Redesigning a nanobody against a bacterial NifU family protein

The target is a bacterial SUF system NifU family Fe-S cluster assembly protein.

Target sequence: MDKLQGGSFGGVDDLYREVILDHFKSPHNKGKLKNANTHSEGVNPLCGDQISVMLLIENDSIKEVKFEGHGCAISQSAASMMTDVIKGRLIKDVKELSATFKKIFGIEDPEYTTTAPLDEIGDAVALEGVRKYPVRIKCALLSWNTLLESIKNHEKKEGSL

Starting nanobody, numbered sequentially along the chain: QVQLVESGGGSVQAGGSLRLSCAASGSTSSTFLYGWFRQAPGKEREGVAALYTANGNTYYANSVKGRFTVSLDNAKNTVYLQMNSLKPEDTALYYCAATDDIYALKFIPEDYEYWGQGTQVTVSA

Computed backbone of the complex, before any changes:
């Protein structure tokens, strides 16, 4: 019976596949954010995937988030999952979550090394299978890197006079 | 297993149009991504258009944007490539490809499991 799974736990892989497909087919928080006070756009040069992240940041918290984009299932589902995770959180905590997400691919963030528990990245854990494909890790990180850039844009504005 | 059979290739003058068809058969219900690729003599195979079955999203190489359209007829399991405003540089052997791998990238030939035999498109100046 276990041999039907091709040498892995096929049930977990099938579950993760369905989570990714659900976020790709029906993305969460996709659209424009009219009252955004910071944004950024990111592009994956390998295949031209594009993500725009729009935030309303108030009192160092992400009050609202939307994304737009086009691309592969990895980049688009990662963006959808990310928006569920970060909504309502402090910027400080979001930066730690980005480091926790990178760790599922074996990447140590040089700036944000604090580890939040893995269960705090929600559905994004379903992307762990991407670690087998190092070139494709850029697709999984596109949304999170774009998010961090939008936060930096906000922080520059707050510090600029 | 998925089998792909392309048709609709031929010769056309520059500015003309052709529609390629790719009939998919076999275990097609799990197909995640369809791609159209092309290969001119002496060149590497390059991605032209792609369609994700889950949401119907389509993507195009910059060289063909606005001129080519990929579509899927689920009832016939047939993928189409409508090619308008054809140019001599569009001359190539055109391949249909498919995969059920959700990690596949849209224009990487090595990510596709199934390939058709190809159909020739020739565009005269």
């Amino acid at each position: 019976m276990d041999k039907l799974q091709g040498g892995s736990f096929g049930g977990v892989d099938d579950l993760y596949r369905e989570v990714i497909l659900d976020h790709f087919k029906s993305p969460h928080n996709k659209g424009k954010l009219k009252n955004a006070n910071t944004h950024s756009e990111g592009v994956n040069p390998l295949c031209g995937d594009q993500i725009s992240v729009m935030l309303l940041i108030e009192n160092d918290s992400i009050k609202e988030v939307k994304f737009e984009g086009h691309g592969c299932a990895i980049s688009q589902s990662a963006a959808s999952m990310m928006t569920d995770v970060i909504k309502g959180r402090l910027i400080k905590d979001v930066k730690e979550l980005s480091a926790t997400f990178k760790k599922i691919f074996g990447i140590e963030d040089p700036e944000y090394t604090t580890t939040a528990p893995l269960d705090e990245i929600g559905d994004a854990v379903a992307l762990e299978g991407v670690r087998k494909y190092p070139v494709r890790i850029k697709c999984a990180l596109l949304s999170w890197n774009t998010l961090l850039e939008s936060i930096k844009n906000h922080e520059k504005k707050e510090g600029s006079l | 297993q998925v089998q792909l059979v392309e048709s609709g290739g031929g010769s056309v003058q520059a500015g003309g149009s052709l529609r390629l068809s790719c009939a998919a058969s076999g275990s097609t219900s799990s197909t995640f991504l369809y791609g159209w690729f092309r290969q001119a003599p002496g060149k590497e195979r390059e991605g032209v258009a792609a369609l994700y079955t889950a949401n119907g999203n389509t993507y195009y190489a910059n060289s063909v944007k606005g001129r080519f359209t990929v579509s899927l007829d689920n009832a016939k399991n047939t993928v189409y490539l409508q090619m308008n405003s054809l140019k001599p540089e569009d001359t190539a052997l055109y391949y249909c490809a498919a995969t059920d791998d959700i990690y596949a990238l849209k224009f990487i030939p090595e990510d596709y499991e199934y390939w058709g035999q190809g159909t020739q498109v020739t565009v005269s100046a």

All structures and binding changes here are computed by a predictive model, not measured.

The first candidate changes the binder's Y to W at positions 52 and 59 in CDR2, and Y to D at position 103 in CDR3. Together these edits greatly weaken predicted affinity relative to the starting design. Originally, Y52 rests against the target's F24 and C72, and Y59 against its H70 and G71. Y103 covers the target's I74, G129, V130 and Y133, with a backbone hydrogen bond to its R136. A charged aspartate plausibly suits that largely nonpolar patch poorly, but the model cannot place this variant reliably, and no single edit can be blamed.

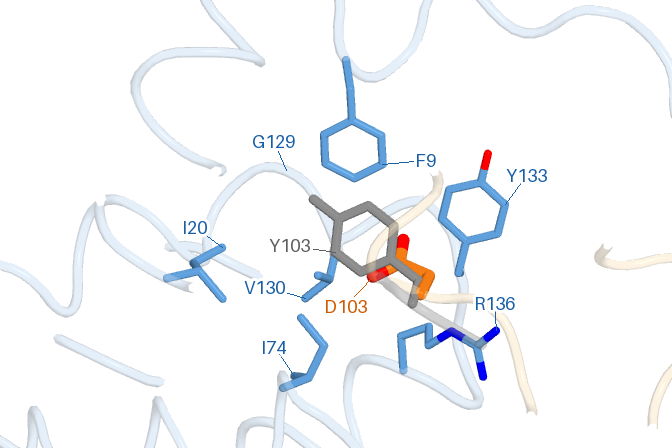
Y to D at position 103 near target I74, V130, Y133 and R136, with the old side chain gray, the new one orange and target residues blue. Throughout, dashed lines are the polar contacts of just the one model drawn; the description keeps to bonds found in a majority of the models.

The next candidate changes N to Y at position 55 in CDR2. By the model's reckoning, it binds far more weakly than the starting design. N55 lies against the target's F24 and hydrogen bonds to its backbone. Tyrosine gives up both interactions for contact with the target's K25, and the binder's F32 also leaves F24. The small amide apparently fits where a large ring does not.

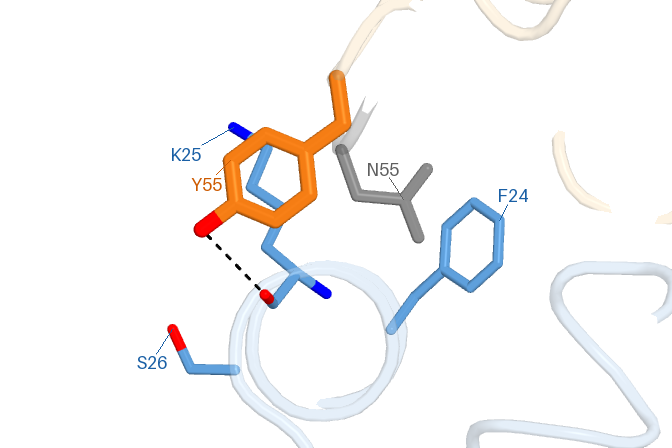
N to Y at position 55, with target F24, K25 and S26.

Now take F to L at position 32 in CDR1, Y to W at position 52 and Y to Q at position 59. With these edits, engagement is predicted to improve, and the candidate becomes the best design so far. W52 keeps the contacts with the target's F24 and C72. L32 retains the target's L21 but loses F24 and A73, Q59 only grazes its D49 and G71, and the binder's K106 loses a salt bridge to D49. These losses do not explain the gain, though a smaller residue at 32 may make room for the broad tryptophan ring.

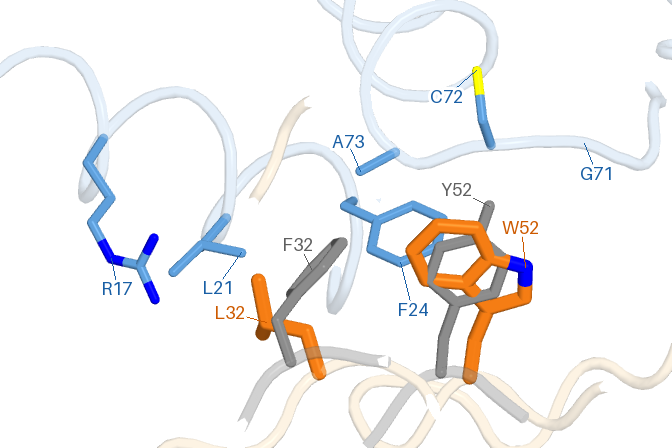
Y to W at position 52 and F to L at position 32, with target L21, F24, C72 and A73.

From this design, a candidate changes N to Q at position 55 and L to F at position 105 in CDR3. The predicted result is a loss of affinity. Q55 preserves the asparagine's interactions with the target's F24. F105 keeps the target's C47 and R136, and trades C72 for V135 and C139. Either larger side chain may fit less comfortably, although the contacts do not show which.

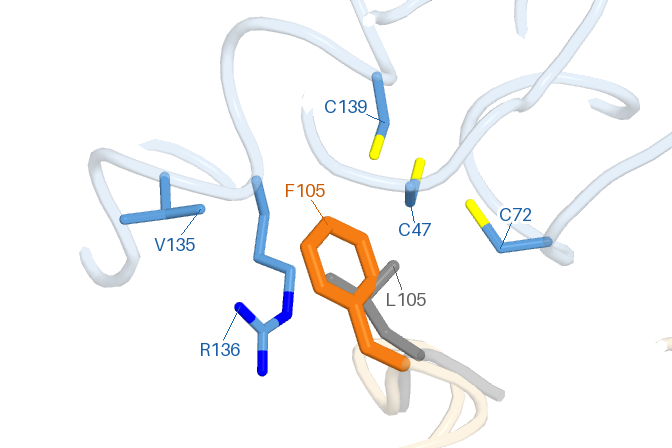
L to F at position 105, with target C47, C72, V135, R136 and C139.

Another candidate pairs I to L at position 102 with Y to S at position 103, both in CDR3. Of the two designs, the best so far is the better predicted binder by a wide margin. Like isoleucine, L102 meets the target's R17, I20 and L21. S103 keeps the backbone bond to the target's R136 but leaves its I74, G129, V130 and Y133. Uncovering that patch is a likely cost, and the altered branching at 102 may add to it.

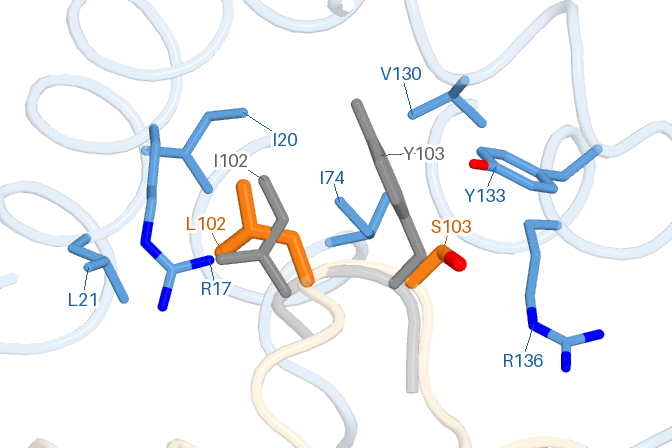
I to L at position 102 and Y to S at position 103, with target I20, L21, I74, V130 and R136.

The following candidate restores two starting residues, L to F at position 32 and W to Y at position 52, and adds E to D at position 113 in CDR3. For predicted binding, the combination is harmful. F32 regains the target's F24 and A73, and the binder's Q59 bonds to the backbone of the target's G71, but Y52 holds only F24 and loses C72. Position 113 has no stable contact with either residue. The added contacts evidently do not ensure a better fit.

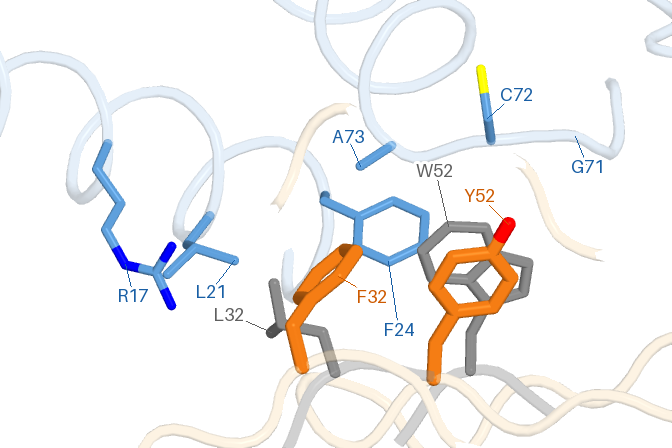
W to Y at position 52 and L to F at position 32, with target L21, F24, C72 and A73.

Next, E to D at position 113 is made alone. This edit leaves predicted affinity about as it is, and is not kept. Neither acidic side chain engages the target steadily. The preceding loss therefore probably comes from positions 32 and 52, where leucine and tryptophan are favored as a pair.

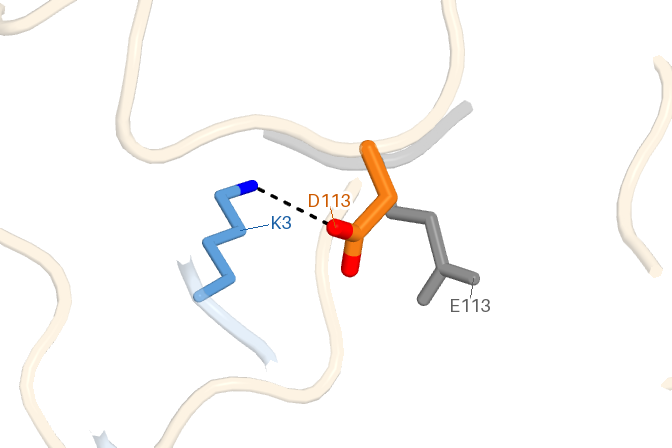
E to D at position 113, with target K3.

A further candidate combines W to M at position 52, Q to N at position 59 and D to Q at position 100 in CDR3. The model rates it a far weaker binder than the best design so far and finds no dependable pose. Previously, W52 covers the target's F24 and C72, Q59 is peripheral, and the backbone of D100 bonds to the target's R17. Replacing a rigid ring with flexible methionine could be costly, as could removing a negative charge near arginine.

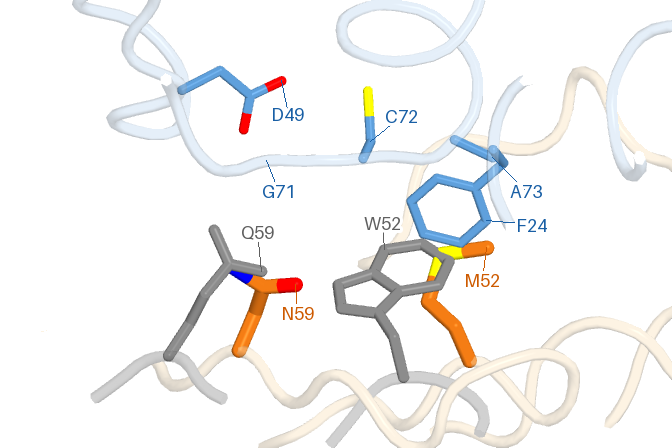
W to M at position 52 and Q to N at position 59, with target F24, D49, G71 and C72.

Consider I to K at position 102. If the binder takes on this edit, its engagement is expected to be severely impaired. Isoleucine sits against the target's helical R17, I20 and L21, whereas the lysine variant cannot be positioned with confidence. A positive charge is probably unwelcome between nonpolar side chains and an arginine.

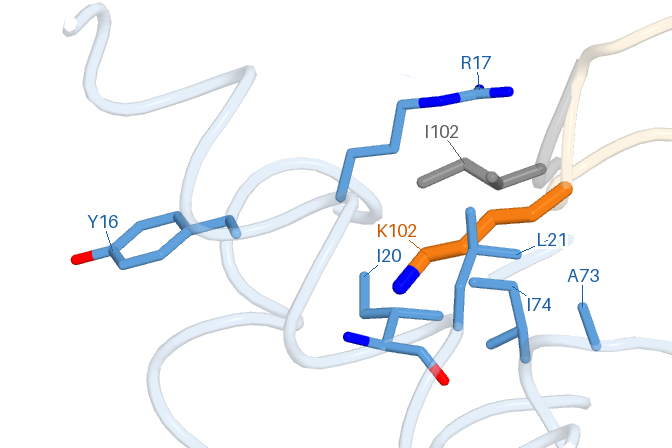
I to K at position 102, laid onto the earlier design's pose, with target R17, I20 and L21.

The next candidate changes Y to T at position 103 and K to P at position 106, both in CDR3. The prediction is a gain in affinity, making this the best design so far. T103 keeps the target's I74 and V130 and the backbone bond to its R136, and adds a side-chain hydrogen bond to that arginine. Unlike serine, threonine has a methyl group for packing alongside its hydroxyl. P106 exchanges a bond to the backbone of the target's C47 for contact with C72, and may stiffen the loop. The binder's D101 also gains a salt bridge to R136, while its I102 reaches the target's A73. The credit belongs to the two edits jointly.

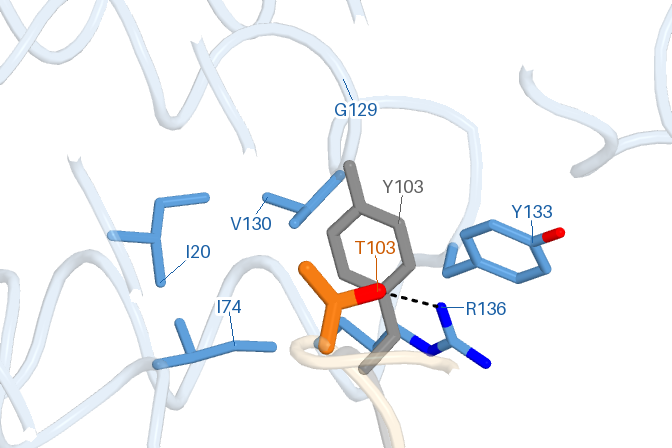
Y to T at position 103, with target I74, V130, Y133 and R136.

With both edits in place, a candidate changes F to Y at position 107 in CDR3. Neither it nor the best design so far is clearly the better predicted binder, so phenylalanine stays. F107 has no lasting target contact and tyrosine merely brushes the target's C47, so the added hydroxyl seems to have little to do.

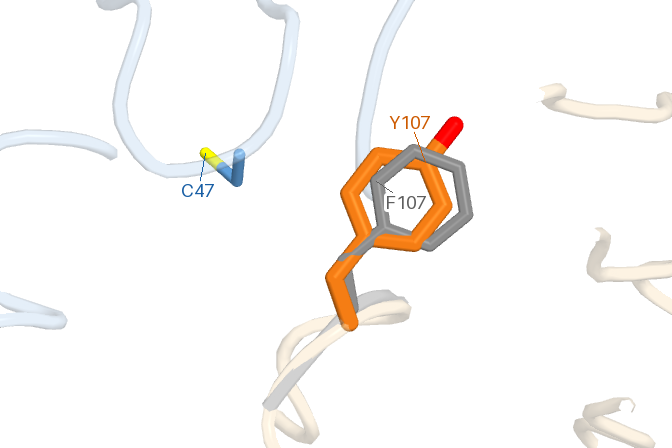
F to Y at position 107, with target C47.

Another candidate combines N to L at position 55, I to P at position 102 and L to V at position 105. For predicted binding, these edits are very harmful. Leucine has no amide to bond to the backbone of the target's F24, and P102 loses the target's I20 and A73. V105 keeps the leucine's partners. The first two edits thus offer the more visible explanations, although none is isolated.

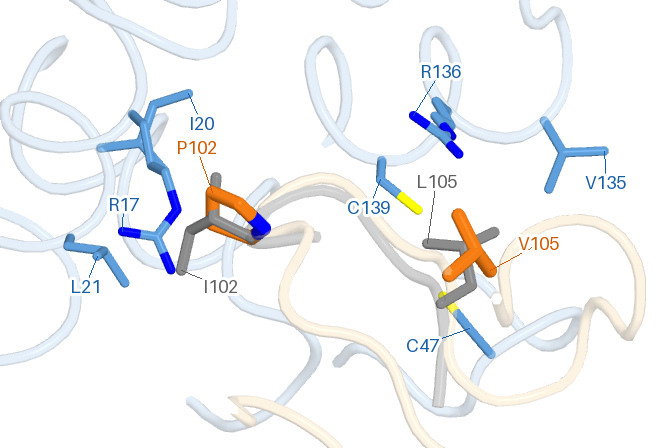
L to V at position 105 and I to P at position 102, with target I20, L21, C47 and R136.

Now L changes to V at position 32. This edit improves predicted affinity and is carried forward. Both side chains only skim the target's R17 and L21, but the backbone of the binder's S30 gains a hydrogen bond to R17. The shorter side chain may let CDR1 settle closer to the target helix.

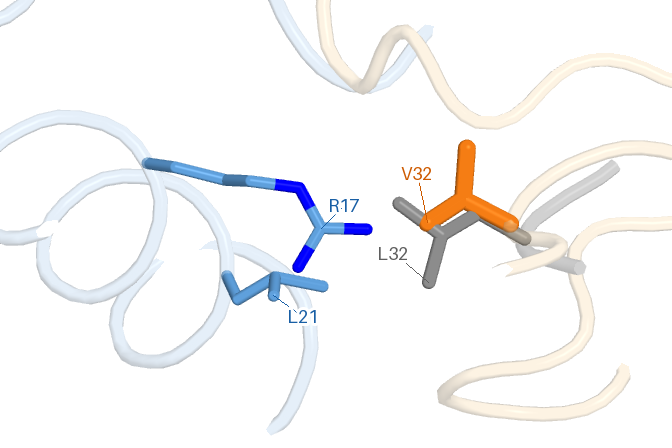
L to V at position 32, with target R17 and L21.

The following candidate changes I to Y at position 102. By the model's reckoning, it binds much more weakly than the best design so far. Tyrosine still meets the target's R17, I20 and L21 but loses A73. Taken with the lysine result, this suggests a site that prefers a compact nonpolar side chain.

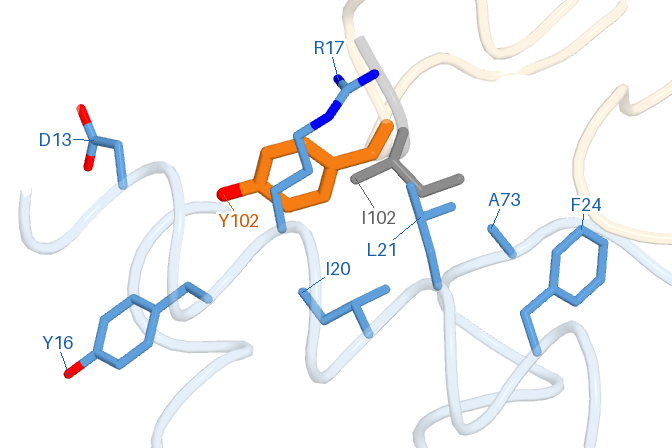
I to Y at position 102, with target R17, I20, L21 and A73.

Next come S to D at position 30 in CDR1 and A to W at position 104 in CDR3. With these, engagement is predicted to suffer greatly. D30 keeps the backbone bond to the target's R17. Where alanine scarcely reaches the target's R136, tryptophan presses against both it and Y133, and the binder shifts. The D101 salt bridge and the T103 side-chain bond to R136 disappear, suggesting that the added bulk disrupts this network.

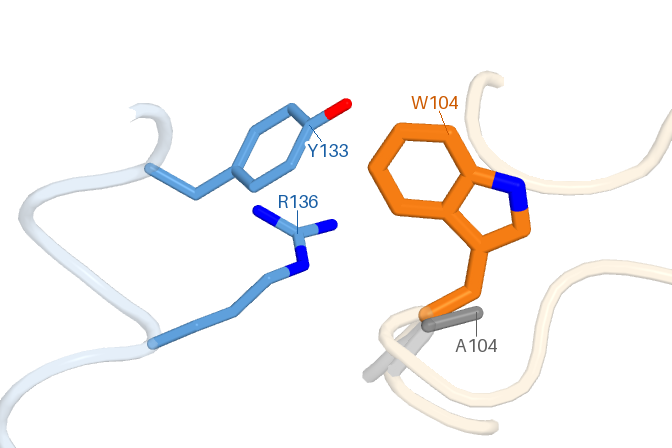
A to W at position 104, with target Y133 and R136.

A further candidate changes D to W at position 101, I to V at position 102 and L to R at position 105. The predicted result is a large loss of affinity. W101 forfeits the salt bridge to the target's R136, and V102 no longer reaches its A73. R105 leaves the target's C47, C72, V135 and C139, touching only the like-charged R136. The pose shifts and the binder's T103 loses its side-chain bond, consistent with both charge and shape being mismatched.

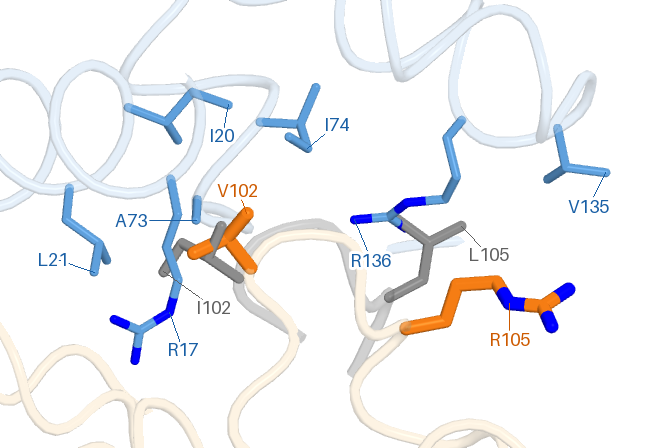
I to V at position 102 and L to R at position 105, with target I20, A73, V135 and R136.

Consider A to W at position 54 in CDR2. Of this candidate and the best design so far, the latter is by far the better predicted binder. Alanine lightly touches the target's L21, F24 and K25, while tryptophan lies firmly against L21 and K25. The contacts do not explain the loss, though the ring may crowd the helix.

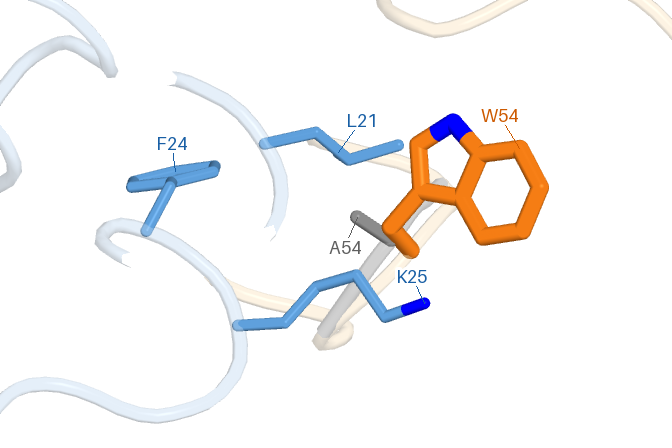
A to W at position 54, with target L21, F24 and K25.

Another candidate combines W to F at position 52, D to E at position 100 and D to Y at position 101. For predicted binding, the set is strongly detrimental. F52 keeps the target's F24 and C72 but loses A73. E100 retains the backbone bond to the target's R17 and adds contact with its F9. Y101 only grazes the target's Q5 and cannot replace the salt bridge to R136. The smaller ring and the lost charge are both plausible causes.

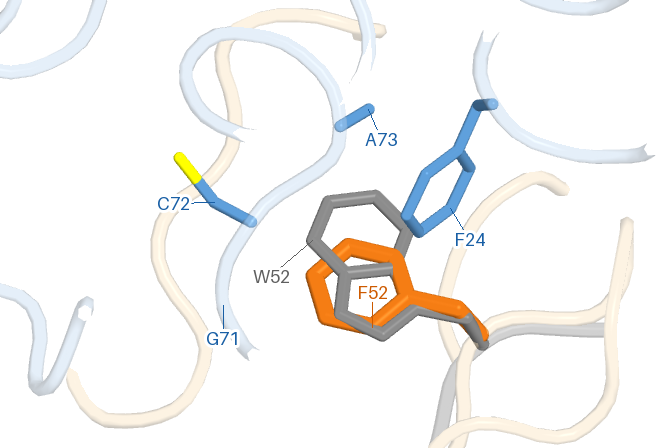
W to F at position 52, with target F24, G71, C72 and A73.

The best design overall carries F to V at position 32, Y to W at 52, Y to Q at 59, Y to T at 103 and K to P at 106. It has a confidently modelled interface and is predicted to bind far better than the starting nanobody.

Final sequence: QVQLVESGGGSVQAGGSLRLSCAASGSTSSTVLYGWFRQAPGKEREGVAALWTANGNTQYANSVKGRFTVSLDNAKNTVYLQMNSLKPEDTALYYCAATDDITALPFIPEDYEYWGQGTQVTVSA

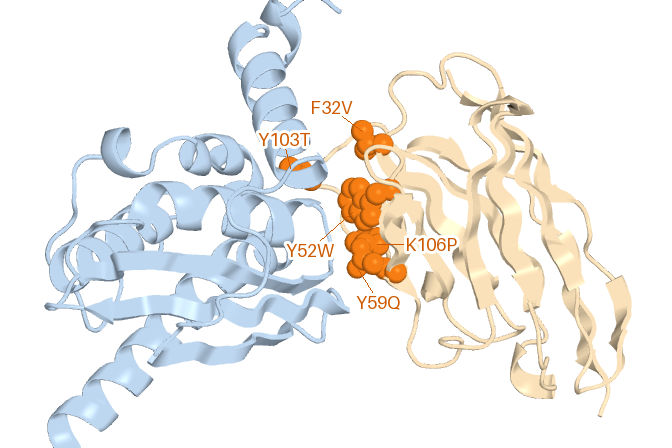
The final complex, with the target pale blue, the binder pale orange and side chains that differ from the start as orange spheres.

Against this target, the predictions favor closely fitted nonpolar side chains supported by well-placed polar bonds. The binder's W52 supplies a broad ring for the target's F24, C72 and A73, with a small valine at 32 and the amide of N55 bonding to the F24 backbone. Position 102 favors isoleucine against the target's R17, I20, L21 and A73. Leucine at 105 suits the target's cysteines and V135, with the binder's P106 alongside on C72.

The target's arginines are the main polar anchors. R136 pairs with the binder's acidic D101 and D111 and with the hydroxyl and backbone of T103, while R17 bonds to the binder's backbone at 30 and 100. The predictions disfavor large rings at 54, 55 and 102 and a positive charge at 102. Less certainly, because those edits come in groups, they also disfavor bulk at 104, arginine at 105 and loss of the acid at 101.